Nanobody variants against a Flavobacteriia methylase involved in ubiquinone/menaquinone biosynthesis

Target methylase sequence: MNHSETFDLLGNVDIYVIDQILKGRYEHGQSILDAGCGTGRNLKWFYQNDFNIYGIDVDAQRIAVAKEIYPKASENFIVGELDNLPYEDHSFDHLLCCAVLHFAQSETHFNKMIAELFRVLKPSGTLLIRVASDIGLNDKKPFVQDGSSKEIAGFYITRSIISKISEEYPLALIEPVKTTNVQDIRVMTTLVFQKTL

Starting nanobody, numbered sequentially along the chain: QVQLQESGGGLVQPGGSLRLSCAASGFIFSLHEMSWVRQAPGEGREWVSSINNDGAYAFYAKSVKGRFTIARDNVKNTLYLLMDSLKSDDTAVYYCAKGDLYDPGLFDSWGQGTQVTVSS

The two are predicted to dock like this:
């Protein structure tokens, strides 16, 4: 199998989603929400493997593409915001929230999004977060590549914010906090929470 | 070595048209989402348009939708931006940007840019 054929199987899925799949976090038939899903790049394996997939994103153009890519789950992709999720409490076995939360407008807005992710997650369910942070930058500000200059960073998480999540919610980190640092320019932090009780 | 080289910029009157090109090398072009990003004088960078790896889907900022068309040629490894109905607000340096496969918020390579100036 060459690299083109490998890409056809995996797509451009986040490598930490692959990591969680290989660790056996996800059982067939479970429901999974990709919060901030874009075109649904992280949902391909779940769609092919008998999961009930759901996606939400503010970008109507990308949601329209996700519906086209995943026609059997088309009605489960909606345009919406993460700080007011249109789902009932305890709706999903697992959540993905990859490369989204650094678009928060403020820490208050970030906290509202976390509260909604917690609310819709079932007890014992897992939440995978990948988000921009300042961890390991030694007082440098992280660069956010959403059209921002190298001198301007958007929202990013800190060790203090991570601690507050575990203090305010029954969400336990079930893996060490992991951070990928690209030349001290960009830092992405991976968090794996489990909802206790 | 990833290389992105923009061309086709210039001076144009309002209502005019330009075609930007970006020659790409040093990576497998057909695996990557490609984007145009612009920067006006004294401002931050603004996303303009993106196109998925095989060209089946294109996305546009509200400010350019209906006026600009992104395209790609995966045989020639070239990205294009067709700009119609140009306005003074479109004056900027236009950059070709390569999307990261694993982090869609990261443009991992940029060209040097091409200047577009729209003046009456």
């Amino acid at each position: 199998m060459n690299h083109s054929e490998t890409f056809d199987l995996l797509g451009n899925v986040d490598i930490y989603v692959i990591d969680q799949i290989l660790k056996g976090r996800y059982e067939h038939g479970q429901s999974i929400l990709d919060a901030g899903c874009g075109t649904g790049r992280n949902l391909k394996w779940f769609y092919q493997n008998d999961f009930n997939i759901y996606g939400i994103d503010v970008d109507a153009q990308r949601i329209a593409v996700a519906k086209e890519i995943y026609p059997k789950a088309s009605e489960n992709f909606i345009v919406g915001e993460l700080d007011n999720l249109p789902y009932e409490d305890h709706s999903f076995d697992h959540l993905l929230c990859c490369a989204v939360l650094h678009f928060a407008q403020s820490e208050t807005h970030f906290n509202k999004m976390i509260a909604e992710l917690f609310r819709v997650l079932k007890p014992s369910g897992t939440l995978l977060i990948r988000v921009a942070s300042d961890i390991g930058l030694n007082d440098k500000k992280p660069f956010v590549q959403d059209g921002s200059s190298k001198e301007i960073a958007g929202f990013y998480i800190t060790r203090s914010i991570i601690s507050k999540i575990s203090e305010e919610y029954p969400l336990a980190l079930i893996e060490p906090v992991k951070t990928t640092n690209v030349q001290d320019i960009r830092v992405m932090t991976t968090l794996v929470f489990q909802k206790t009780l | 070595q990833v290389q992105l080289q923009e061309s086709g910029g210039g001076l144009v009157q309002p209502g005019g048209s330009l075609r930007l090109s970006c020659a790409a090398s040093g990576f497998i072009f057909s695996l990557h989402e490609m984007s145009w990003v612009r920067q006006a004088p004294g401002e931050g960078r603004e996303w303009v348009s993106s196109i998925n790896n095989d060209g089946a889907y294109a996305f546009y900022a509200k400010s350019v939708k209906g006026r600009f068309t992104i395209a790609r040629d995966n045989v020639k490894n070239t990205l294009y931006l067709l700009m119609d109905s140009l306005k003074s607000d479109d004056t900027a340096v236009y950059y070709c940007a390569k999307g990261d496969l694993y982090d869609p918020g990261l443009f991992d390579s940029w060209g040097q840019g091409t200047q577009v100036t729209v003046s009456s």

Binding has not been measured, and every structure and outcome described here is a computed prediction.

Round 1. Y57W, in CDR2, comes out behind the starting design in the prediction. Tyr57 lies against the target's helical residues Val65 and Glu68 and hydrogen bonds to the glutamate, whereas tryptophan keeps only the Val65 contact. The larger ring probably fits this helix surface less well. The starting design remains the parent, the best design so far and the base for the next mutation.

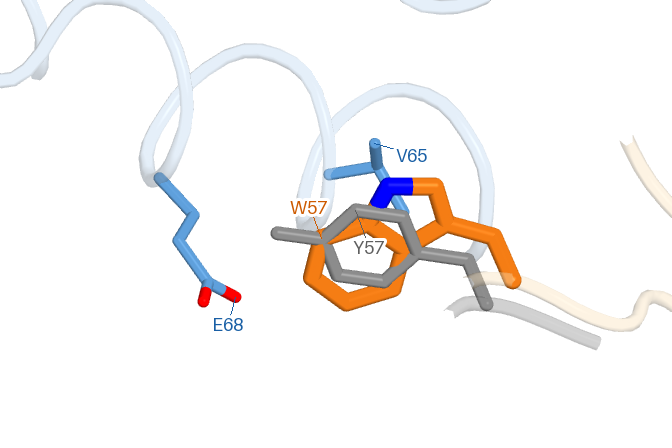
Y57W beside target Val65 and Glu68, with the old side chain in gray, the new one in orange and the target's residues in blue. Only one of the repeated predictions is pictured each time, with dashes for its possible hydrogen bonds; the description keeps to bonds found in a majority of the models.

Round 2. F59H, also in CDR2, scores far below the parent and is dropped. Phe59 rests on Gln61, Arg62 and Val65 of the target helix. The variant cannot be placed reliably on the target, so there are no new contacts to compare, but a smaller, more polar ring may cover this patch poorly.

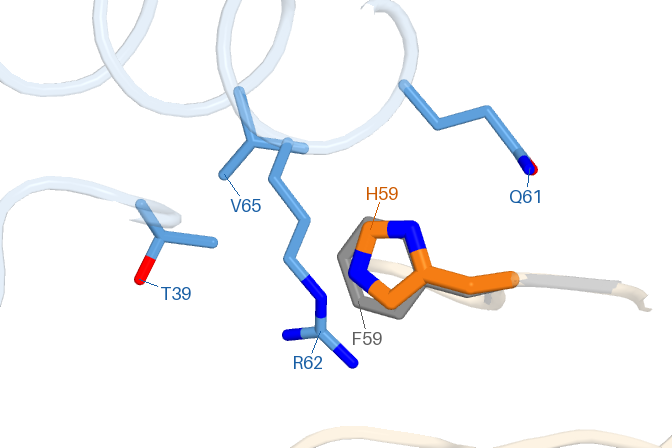
F59H, with the variant laid onto the parent's pose, near target Thr39, Gln61, Arg62 and Val65.

Round 3. L106Y, in CDR3, comes out far ahead and becomes the parent. Both side chains lie against target Arg186, but an aromatic face plausibly suits arginine's flat, charged group better than leucine does. Elsewhere, binder Tyr102 gains a backbone hydrogen bond to target Arg130, while binder Tyr57 reaches target Ile69 and loses its hydrogen bond to Glu68.

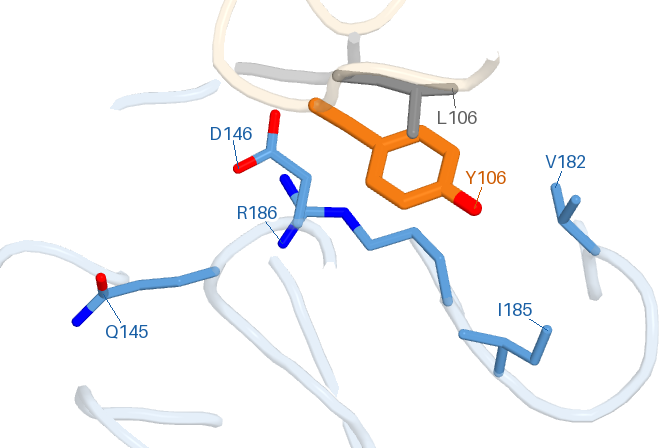
L106Y among target Gln145, Asp146, Val182, Ile185 and Arg186.

Round 4. The CDR3 pair P104Y and F107H scores level with the parent and is not kept. Pro104 touches target Arg41 and Ala99; tyrosine keeps the first contact and trades the second for a hydrogen bond to target Arg62. Neither residue at binder position 107 holds a steady contact here. Framework Trp47 also meets target Ser148, with no net benefit.

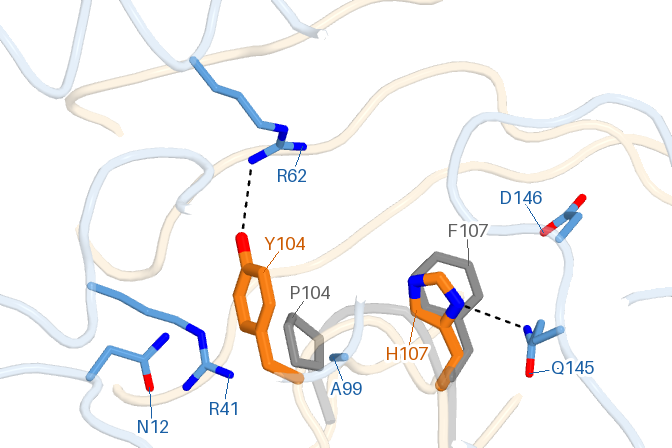
P104Y and F107H, with target Arg41, Arg62, Ala99 and Gln145.

Round 5. Y102W with Y106T, both in CDR3, falls behind, so the parent stands. Trp102 keeps the backbone hydrogen bond to target Arg130 but loses the tyrosine's contact with target Ile15. Thr106 only grazes target Arg186, and the nanobody shifts its pose. Either loss of packing could be responsible.

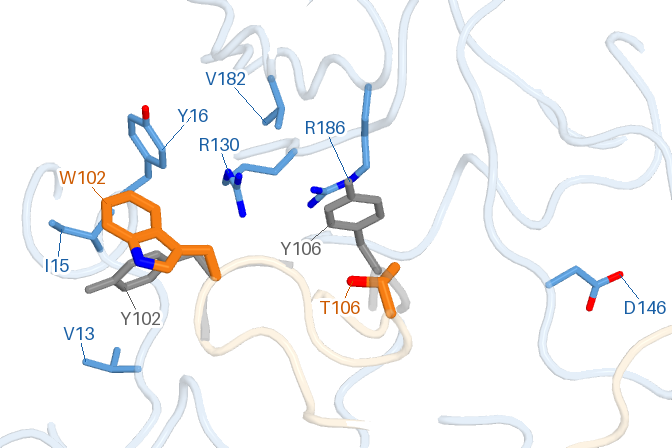
Y102W and Y106T, with target Ile15, Arg130 and Arg186.

Round 6. F107Y, in CDR3, leaves the prediction essentially unchanged and is not carried forward. Tyrosine settles against target Gln145, where this parent's phenylalanine has no lasting contact. Binder Trp47 also meets target Gly147 and forms a hydrogen bond between their backbones. Added contacts along this target loop do not necessarily improve a design.

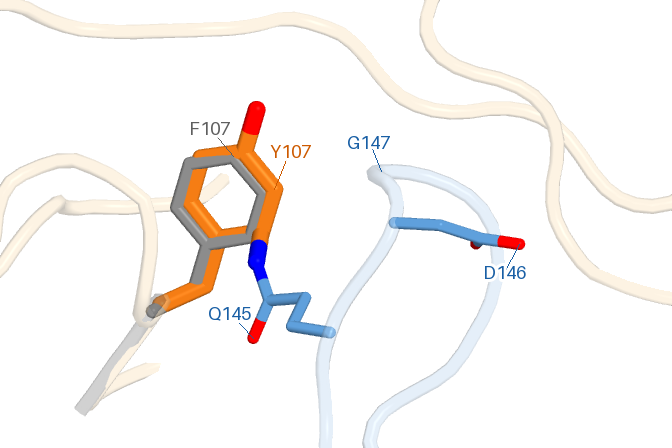
F107Y beside target Gln145, Asp146 and Gly147.

Round 7. L31H in CDR1 and G105R in CDR3 together score above the parent, and both are carried forward. His31 keeps leucine's contact with target Phe7 and adds a backbone hydrogen bond to target Asn12. Gly105 only brushes target Arg186, whereas the long arginine reaches the backbone of target Ala99 with a hydrogen bond. Binder Tyr102 switches its backbone bond from target Arg130 to Arg41, and binder Asp103 leaves target Met188. The gain cannot be assigned to either mutation alone.

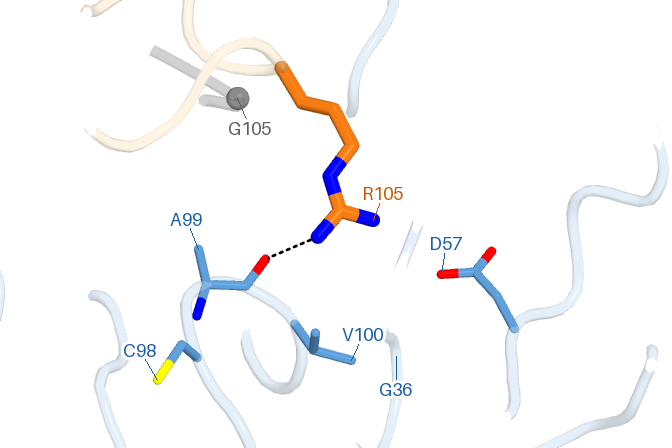
G105R near target Gly36, Asp57, Cys98, Ala99 and Val100.

Round 8. H31F, in CDR1, scores about the same as the new parent, so histidine stays. Phenylalanine preserves the contact with target Phe7 and the backbone bond to Asn12, and spreads onto His3 and Ser4 of the target. Binder Arg105 meanwhile loses its bond to target Ala99. Either ring appears acceptable at position 31.

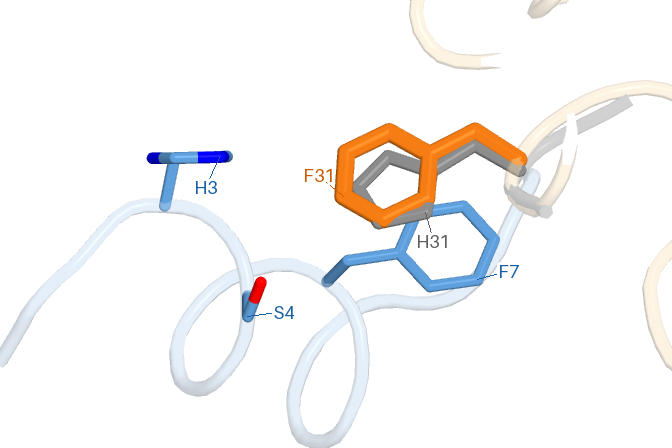
H31F against target His3, Ser4 and Phe7.

Round 9. A58G, in CDR2, makes no clear difference and is not kept. Alanine and glycine alike scarcely reach target Gln61, so the methyl group seems to contribute little. Binder Tyr57 regains its hydrogen bond to target Glu68, while binder Arg105 loses its bond to target Ala99.

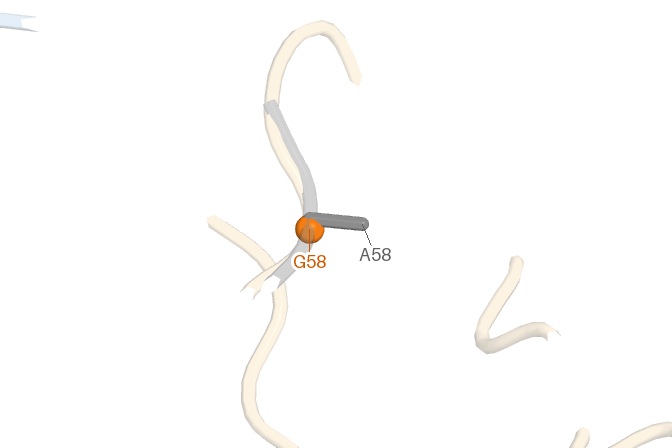
A58G, with no target residue close enough to be drawn.

Round 10. Combining H31F in CDR1 with Y106F in CDR3 puts the design behind the parent, and both are dropped. Phe31 again covers target His3, Ser4 and Phe7, this time without the backbone bond to Asn12. Tyr106 touches target Gln145 and Arg186 in this parent, but phenylalanine keeps only Arg186. Since H31F alone is neutral, the missing tyrosine hydroxyl is the likelier cause, although the mutations may interact.

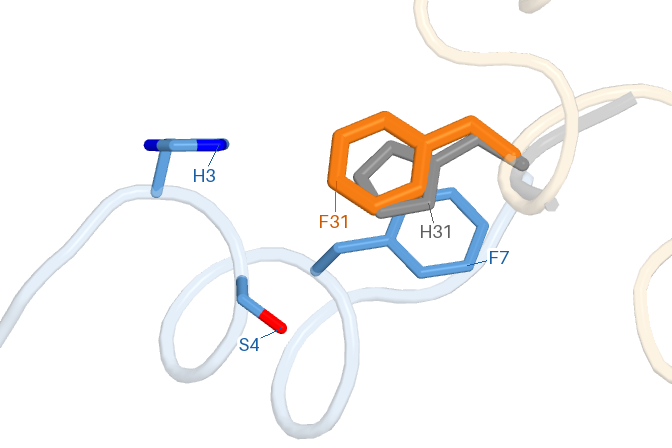
H31F with target His3, Ser4 and Phe7.

Round 11. Y106L, a return to the starting CDR3 residue, scores below the parent. Leucine gives up the tyrosine's contacts with target Gln145 and Arg186 and lies against target His102 and Phe103 instead. A new salt bridge from binder Asp100 to target Arg186 and a hydrogen bond from binder Asp103 to target His102 do not make up the difference. This agrees with round 3, and Tyr106 stays.

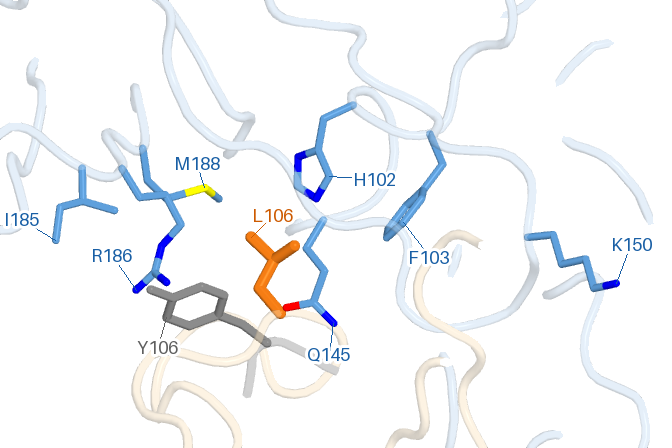
Y106L among target His102, Phe103, Gln145 and Arg186.

Round 12. With S109E, in CDR3, the design comes out even with the parent, which is retained. Neither serine nor glutamate engages the target steadily, so the added charge has no evident partner there. The bond from binder Arg105 to target Ala99 disappears again without apparent cost.

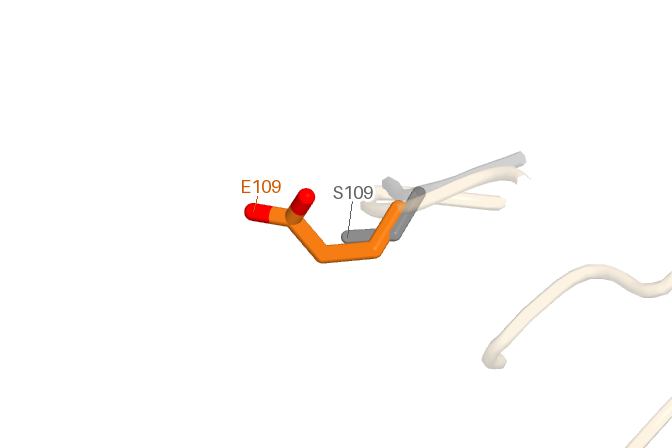
S109E, with no target residue near enough to show.

Round 13. F59L, in CDR2, comes out far behind and is discarded. Phe59 spans target Thr39, Gln61, Arg62 and Val65, while leucine reaches only Gln61 and Arg62. The pose moves, and the binder loses both the Glu33 salt bridge to target Arg62 and the Arg105 bond to target Ala99. Taken with round 2, this suggests that the site needs a side chain that is both broad and nonpolar.

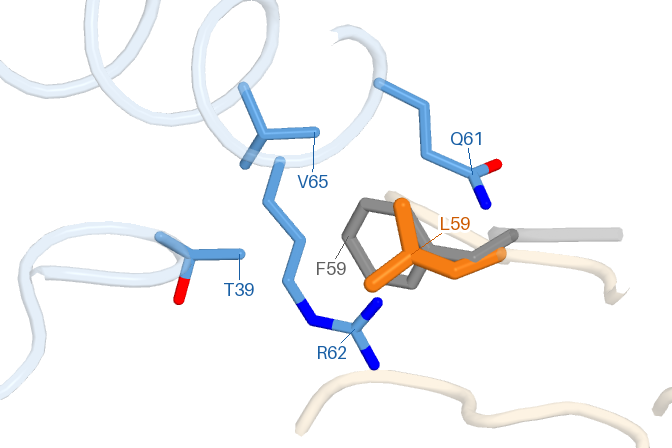
F59L beside target Thr39, Gln61, Arg62 and Val65.

Round 14. R105K and F107L, both in CDR3, together score on a par with the parent and are not adopted. Lysine lacks arginine's hydrogen bond to target Ala99 and only skims target Arg62. Leu107 loses the packing that phenylalanine makes with target Gln145 in this parent, but keeps the backbone hydrogen bond to it. That bond needs no ring, which may explain the tolerance at 107.

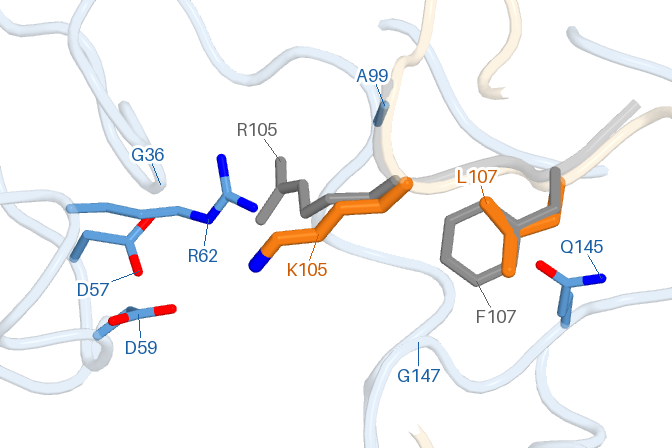
R105K and F107L, with target Arg62, Ala99, Gln145 and Gly147.

Round 15. N53W in CDR2 with Y106G in CDR3 scores far below the parent, and neither is kept. Trp53 retains asparagine's contact with target Phe7 and adds Asn12. Gly106 loses target Gln145 and hardly meets Arg186. The pose shifts, and new contacts, including a salt bridge from binder Glu43 to target Lys150, come with lost hydrogen bonds to target Arg41 and Ala99. Removing the Tyr106 ring is a plausible cause given round 11, but N53W is not tested alone.

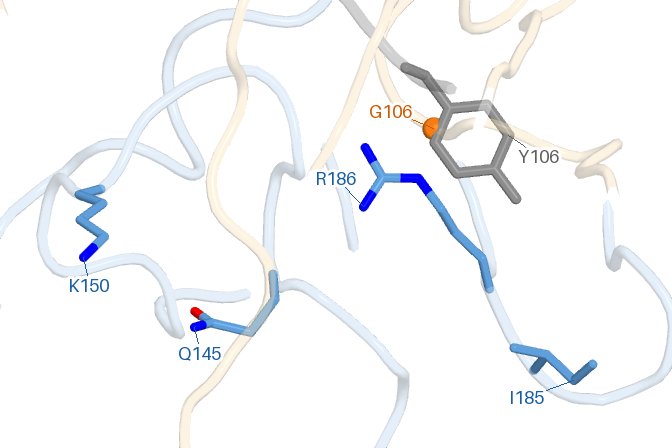
Y106G near target Gln145, Lys150, Ile185 and Arg186.

Round 16. N52L, in CDR2, comes out ahead in the prediction and becomes the parent. Asn52 has no stable partner on the target, whereas leucine sits against target Thr39, which binder Phe59 also touches. It probably extends the same nonpolar patch. Binder Tyr57 exchanges its contact with target Ile69 for the hydrogen bond to Glu68, and binder Arg105 loses its bond to target Ala99.

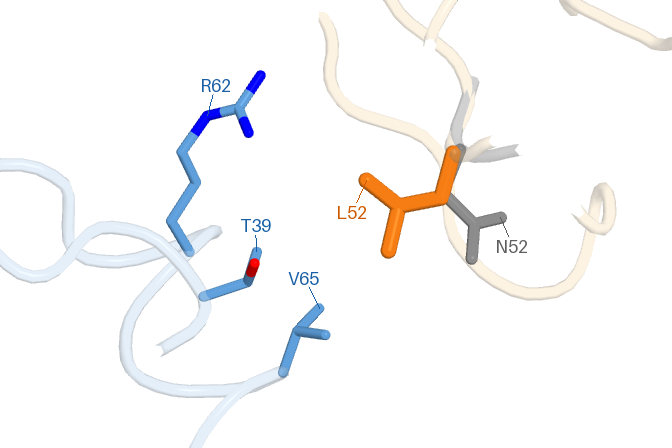
N52L beside target Thr39, Arg62 and Val65.

Round 17. F59L, now with Leu52 present in CDR2, scores below the parent and is dropped. Leucine again holds target Gln61 and Arg62 but loses Thr39 and Val65, and the pose changes. Binder Ile28 gains contact with target His3, while binder Phe107 loses its backbone bond to target Gln145. Leu52 does not appear to stand in for the missing ring.

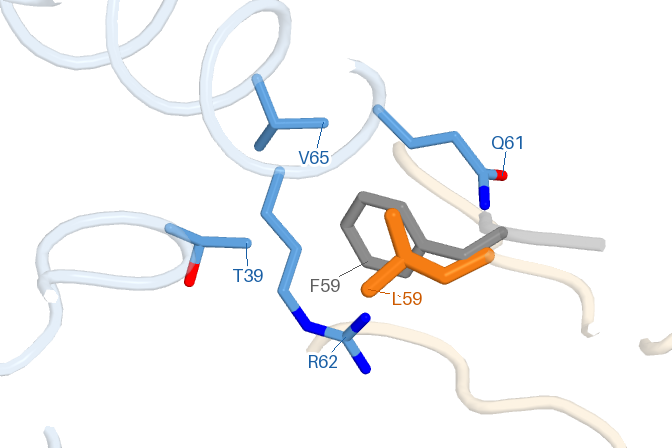
F59L with target Thr39, Gln61, Arg62 and Val65.

Round 18. I28T in CDR1 and Y102L in CDR3 together come out behind, leaving the parent in place. Either residue at 28 makes only glancing contact with target His3. Leu102 keeps the tyrosine's contact with target Ile15 and backbone bond to Arg41, and adds target Asp14. Binder His31 and Leu101 both lose backbone bonds to target Asn12, which may matter, as the contacts at the mutated positions do not explain the result.

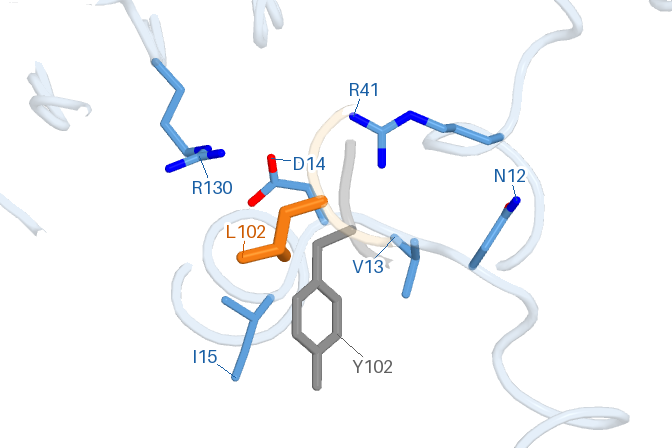
Y102L among target Asn12, Asp14, Ile15 and Arg41.

The best design overall is the round 16 variant, carrying L31H, N52L, G105R and L106Y. It scores far above the starting design, and its interface is predicted with confidence.

Its sequence is: QVQLQESGGGLVQPGGSLRLSCAASGFIFSHHEMSWVRQAPGEGREWVSSILNDGAYAFYAKSVKGRFTIARDNVKNTLYLLMDSLKSDDTAVYYCAKGDLYDPRYFDSWGQGTQVTVSS

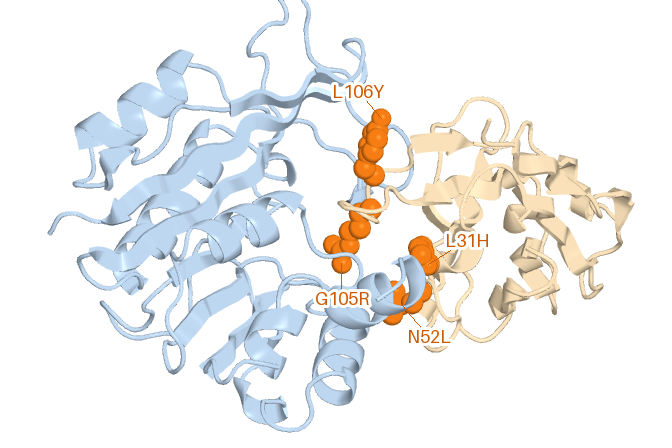
The whole final complex, with the target in pale blue, the binder in pale orange and the side chains that differ from the start as orange spheres.

The predictions favor a binder anchored by aromatic side chains at positions 59 and 106. Phe59 covers target Thr39 and the helix bearing Gln61, Arg62 and Val65, and neither histidine nor leucine replaces it. Tyr106 lies against target Arg186, and every variant that removes it falls behind, although only leucine is tested alone. Around Phe59, the predictions prefer nonpolar leucine to asparagine at 52, facing target Thr39, and tyrosine to tryptophan at 57, facing target Val65 and Glu68. The best design also keeps the salt bridge from binder Glu33 to target Arg62 and has another from binder Asp103 to target Arg186, neither probed by mutation.

Backbone hydrogen bonds support this packing, joining binder His31 and Leu101 to target Asn12, Tyr60 to target Gln61, Tyr102 to target Arg41 and Phe107 to target Gln145. Tyrosine is the safer choice at 102, against target Ile15, though its replacements appear only in paired mutations. His31, against target Phe7, and Arg105 are favored as a pair, yet phenylalanine at 31 and lysine at 105 are tolerated. In the best design Arg105 sits close to the like charge of target Arg62 and lacks its bond to Ala99, so its role is uncertain.

The substitutions tried at binder positions 58, 104, 107 and 109 make little difference. The changes to avoid for predicted binding are those that shrink or replace the rings at 59 and 106, even when new contacts appear elsewhere.